Minibinder variants against a nitrite reductase subunit

The target is the assimilatory nitrite reductase [NAD(P)H] small subunit from Bacillales.

Target sequence: MSKVDQLKRVEVAALQDLSVGIGKRVNVSGEEIALFKQKGGTVSAIQNSCPHKGGPLSEGIVSGEHVFCPLHDWKINMKDGQVQAPDVGCVKKYEVEIVGEKVYIFVD

Starting binder sequence: SHEITIPRYGPFTPEIIEIAMENFKDYAEDYGYDPDDVELVEKTENKLLFVLRDGGEVVVRFIINRQ

All structures and binding effects described here are predicted by computation rather than measured.

The first variant carries E29N, which puts a shorter, neutral amide in the binder's first helix, where E29 grazes target K39. Its predicted binding is far weaker than that of the starting design, which remains the baseline. The variant cannot be placed reliably on the target, so the cause is uncertain, though losing a negative charge near a lysine may matter.

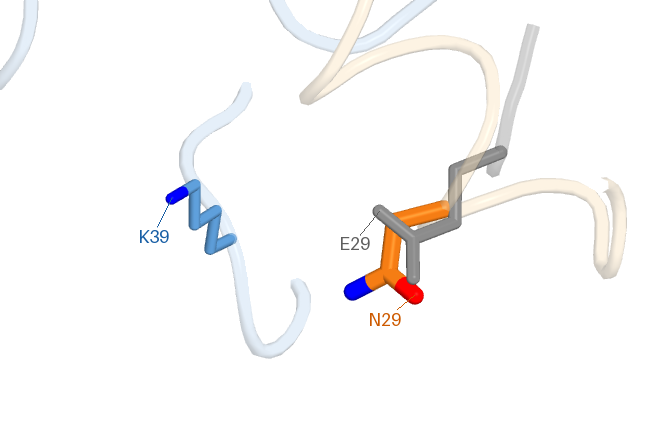
E29N beside target K39, with the old side chain in gray, the new one in orange and the target in blue. Each close-up shows one of several predicted models, with close polar atoms joined by dashes; some don't hold up in repeat predictions, and the text doesn't count them.

P7G removes a proline in the binder's first strand that rests against target E59. With glycine in place, the binder is predicted to underperform the baseline. No dependable bound structure emerges, but glycine presumably gives up both the ring's packing surface and its restraint on the backbone.

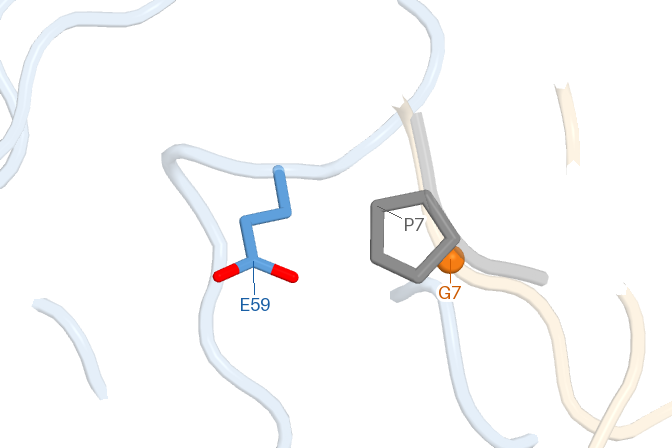
P7G beside target E59.

D26H replaces a helix aspartate that packs against target K39 and forms a salt bridge with it. Think of this edit as a large downgrade to predicted binding. The model leaves the binder's placement unresolved. A likely cause is that histidine cannot supply the negative charge that pairs with the lysine.

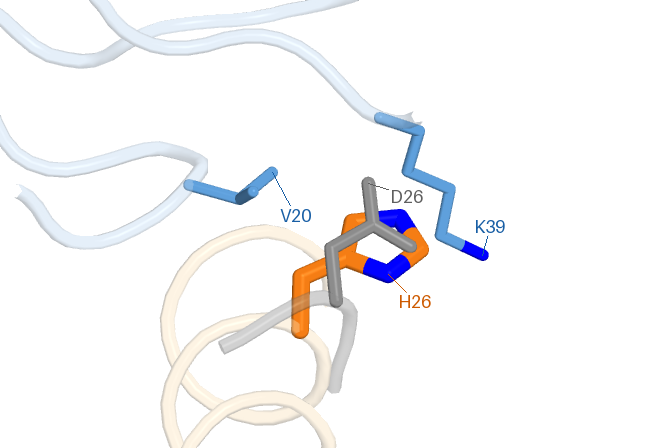
D26H with target V20 and K39.

R8W puts tryptophan in the first strand, where R8 forms a salt bridge with target D73. This variant's computed binding is stronger than that of the baseline, and the edit is carried forward. W8 lies against target I61, F68, C69, P70 and D73, while binder Y9 gains packing with target P70, and binder A20 with target I61. Covering this largely nonpolar patch with a broad ring seems worth more than the charge pair.

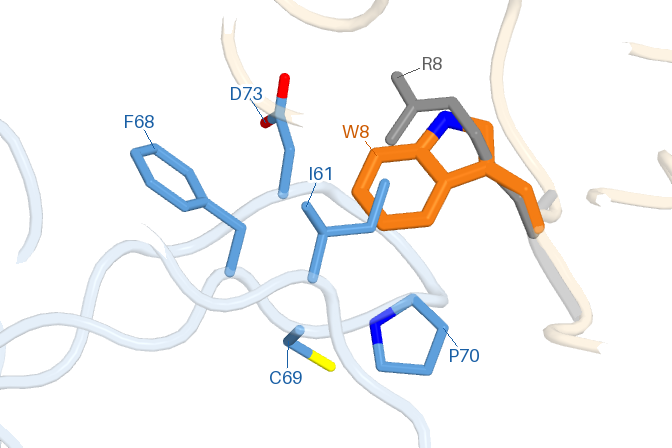
R8W with target I61, F68, C69, P70 and D73.

Y31Q changes a helix tyrosine that touches target S19 and hydrogen-bonds to it. With glutamine in place, the binder is predicted to outbind the baseline by a wide margin, so the baseline now includes both R8W and Y31Q. Q31 only brushes the serine, but neighboring binder D30 gains a hydrogen bond to the backbone of target V20. Removing the bulky ring may let the helix settle better against this target loop.

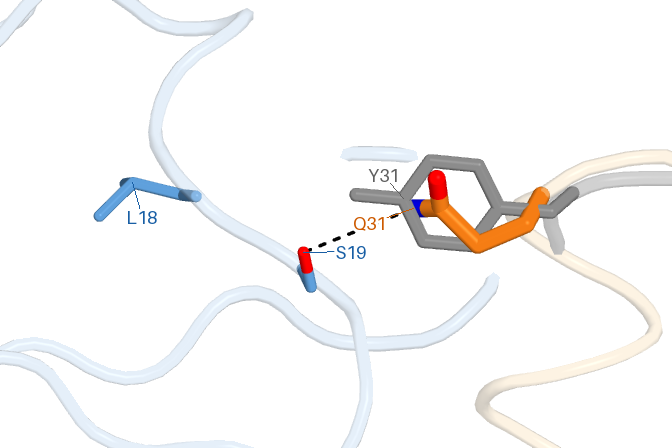
Y31Q with target L18 and S19.

N23H alters a helix asparagine that fits against target G21 and V62 and hydrogen-bonds to the glycine's backbone. The edit amounts to a large downgrade in modelled binding. H23 keeps those contacts and adds packing with target I61 and a hydrogen bond to the backbone of target V62. The contacts do not explain the loss, although a ring may fit awkwardly so near the target's main chain.

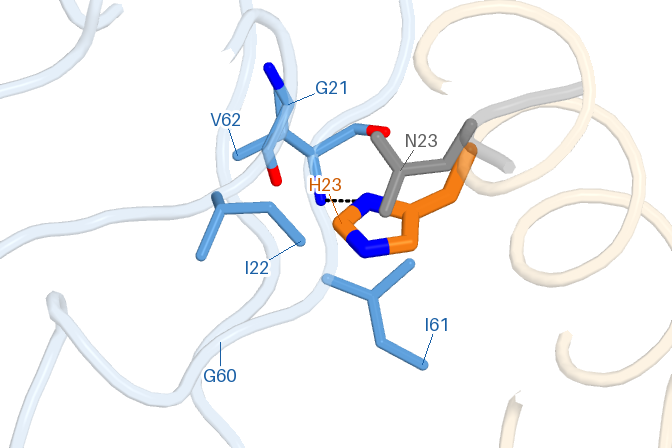
N23H with target G21, I61 and V62.

N23W puts a larger ring in place of the same asparagine, beside target G21 and V62. This variant's predicted binding is far weaker than the baseline's. W23 retains the hydrogen bond and reaches target I22 and I61. Some contacts appear elsewhere, but binder I4 and P7 lose their packing and binder D26 loses its salt bridge, suggesting that the bulk shifts the whole binder.

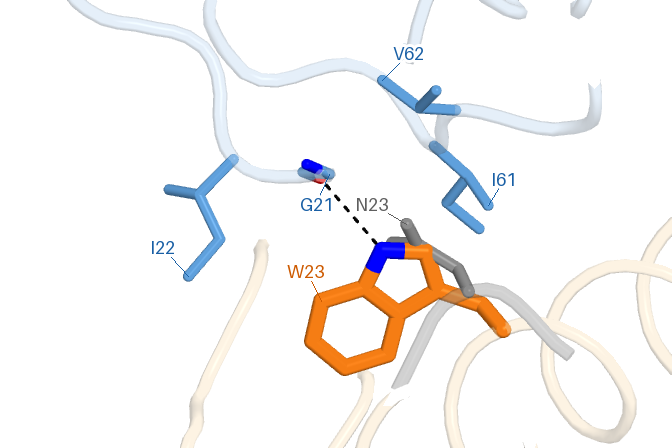
N23W with target G21, I22, I61 and V62.

I16A trims a helix isoleucine that makes only glancing contact with target I61 and D73. With alanine there, the binder is expected to fall far short of the baseline. A16 has no persistent target contact, and binder W8 loses its hold on target C69, despite new contacts along the helix. The isoleucine may help support the surface around the tryptophan.

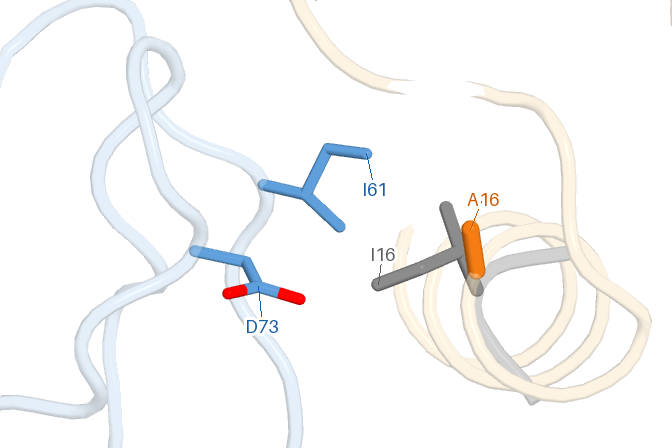
I16A with target I61 and D73.

Y9I edits a binder loop, where Y9 lies against target P70 and L71 and shares a backbone-to-backbone hydrogen bond with the proline. Think of it as a steep downgrade to computed binding. I9 keeps the hydrogen bond and the leucine contact but no longer packs against the proline. A branched side chain probably covers that ring less well than a flat aromatic one.

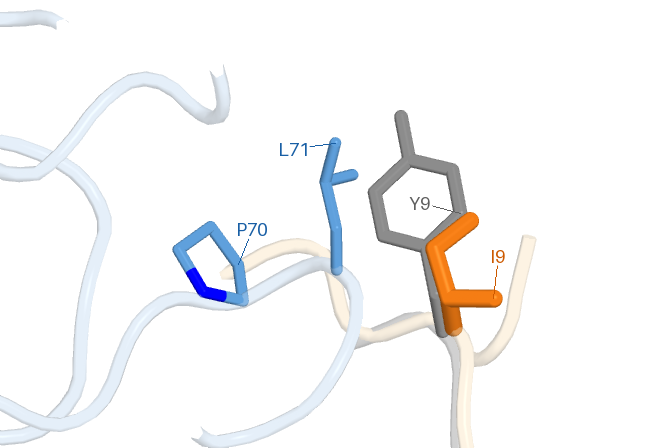
Y9I with target P70 and L71.

D30E lengthens a helix aspartate that touches target V20 and hydrogen-bonds to its backbone. Binding for this variant is predicted to be weaker than for the baseline. E30 preserves both interactions and adds packing with target S19 and a salt bridge with target K37. These gains leave the result unexplained, though a longer side chain may cost more to hold still.

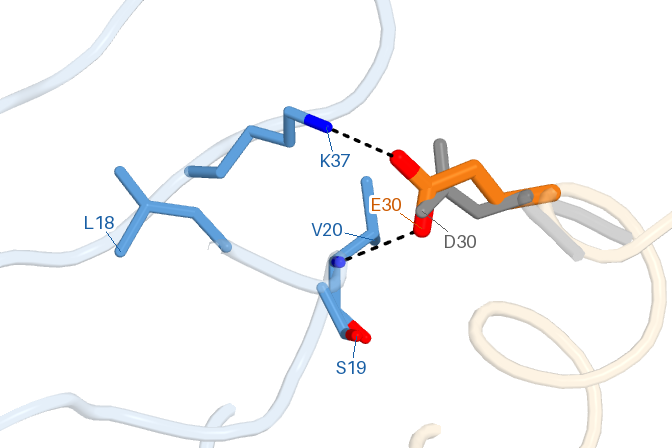
D30E with target S19, V20 and K37.

D37N neutralizes a binder loop residue that has no lasting contact with the target. With this edit, the binder is predicted to roughly match the baseline, which stays unchanged. N37 makes no lasting contact either, so the charge here probably matters little.

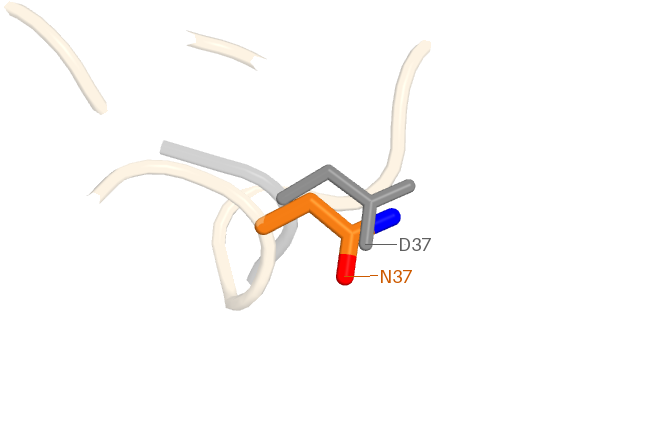
D37N, with no target residue close enough to be drawn.

Y9R places a positive charge where the loop tyrosine meets target P70 and L71. This counts as a large downgrade to predicted binding. Like isoleucine, R9 keeps the backbone hydrogen bond and the leucine contact but loses packing against the proline. Binder W8 also parts from target C69. Both edits at position 9 suggest that the tyrosine side chain itself matters.

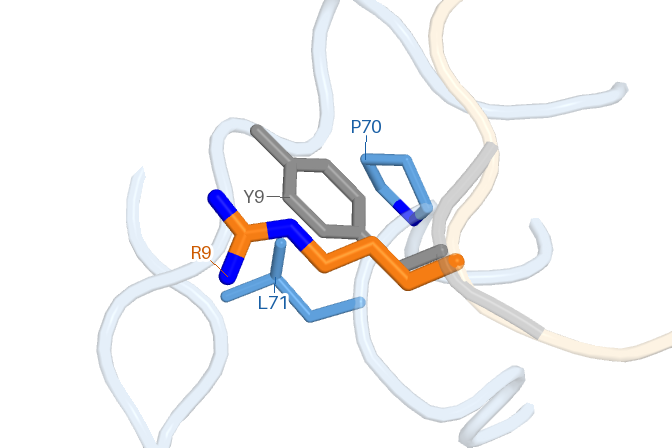
Y9R with target P70 and L71.

I19T puts a smaller, polar residue in the helix, where I19 leans on target F68. The variant's modelled binding is about on par with that of the baseline, and the edit is not kept. T19 touches target I61 and F68, and binder N23 gains a hydrogen bond to the backbone of target V62. These additions may offset the smaller nonpolar surface.

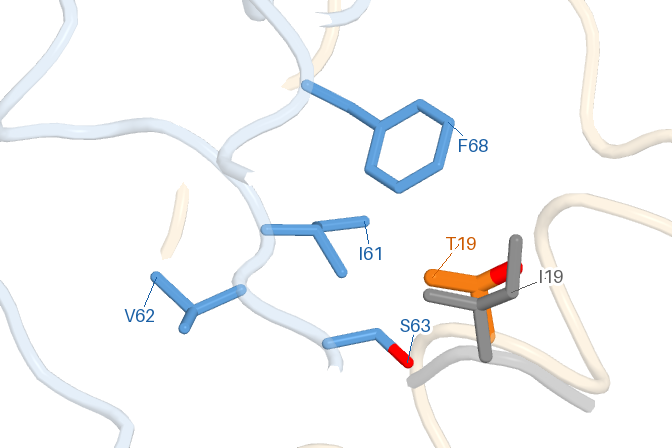
I19T with target I61, V62, S63 and F68.

N23F substitutes a nonpolar ring for the asparagine that contacts target G21 and V62. With phenylalanine in place, the binder is predicted to trail far behind the baseline. F23 packs against target G21, I22 and I61, but the hydrogen bond and valine contact are gone, and binder I4 separates from target I22. Since histidine and tryptophan keep that bond and still fare poorly, size is the likelier shared problem.

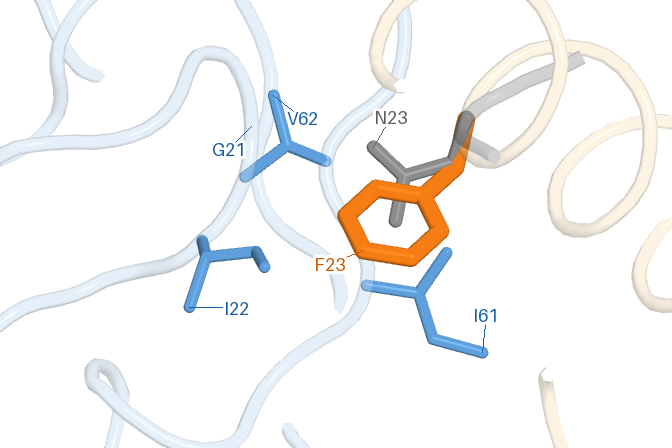
N23F with target G21, I22, I61 and V62.

I6F enlarges a residue of the first strand that only skims target E59 and I61. Think of this edit as an upgrade to predicted binding, one that joins R8W and Y31Q in the baseline. F6 packs against target I22, probably because its ring reaches a nonpolar surface that the shorter isoleucine cannot.

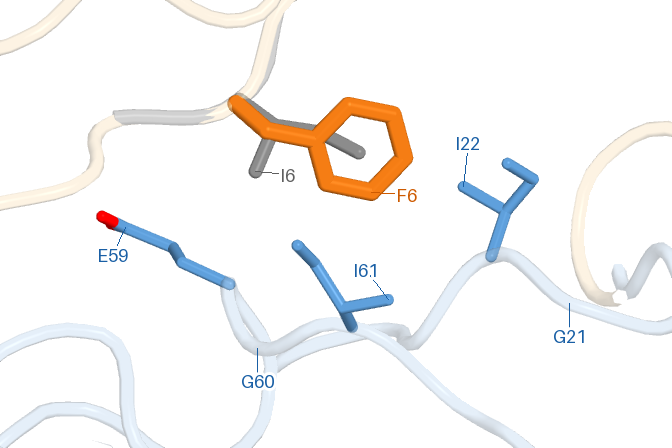
I6F with target I22, E59 and I61.

W8Y puts a smaller aromatic residue where W8 spans target I61, F68, C69, P70 and D73. This variant's computed binding is weaker than that of the baseline. Y8 touches and hydrogen-bonds to target D73 but gives up the other four residues. As with arginine here, a polar link to the aspartate seems a poor substitute for covering the patch.

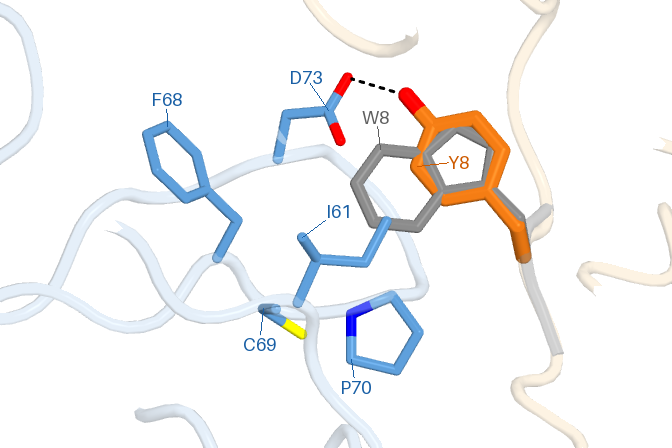
W8Y with target I61, F68, C69, P70 and D73.

N23Y brings a hydroxyl-bearing ring to the asparagine's place beside target G21 and V62. With tyrosine there, the binder is expected to underperform the baseline severely. There is no reliable bound structure to inspect, but the result fits the idea that this site has little room for a ring.

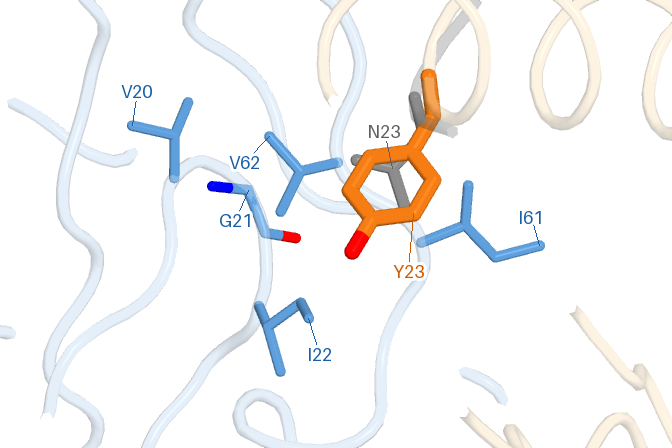
N23Y with target G21, I22, I61 and V62.

The best design overall combines I6F, R8W and Y31Q. It is predicted to bind far better than the starting design, and its interface is modelled with confidence.

Final binder sequence: SHEITFPWYGPFTPEIIEIAMENFKDYAEDQGYDPDDVELVEKTENKLLFVLRDGGEVVVRFIINRQ

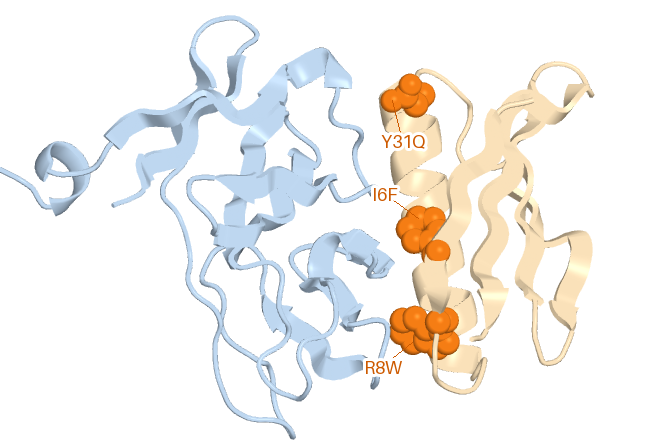
The final complex, with the target in pale blue, the binder in pale orange and the side chains changed by I6F, R8W and Y31Q as orange spheres.

Against this target, the predictions favor broad nonpolar packing from the binder's first strand and the adjoining loop. Tryptophan at position 8 covers the patch around target I61, F68 and P70, and tyrosine at 9 extends that cover to target L71. Binder I4 and F6 meet target I22, as does Y27 from the helix, while proline at 7 rests against target E59.

Along the binder's helix, the predictions favor compact polar residues facing the target's backbone: asparagine at 23 for target G21 and aspartate at 30 for target V20, with glutamine preferred over tyrosine at 31. Acidic side chains suit the nearby lysines. In the final model, binder D26 and E29 pair with target K39, and binder D30 with target K37. Binder position 19 tolerates threonine, and 37 tolerates asparagine.

The binder edits that the predictions advise against are rings at 23, a longer acid at 30, loss of negative charge at 26 or 29, glycine at 7, alanine at 16, and less aromatic surface at 8 or 9.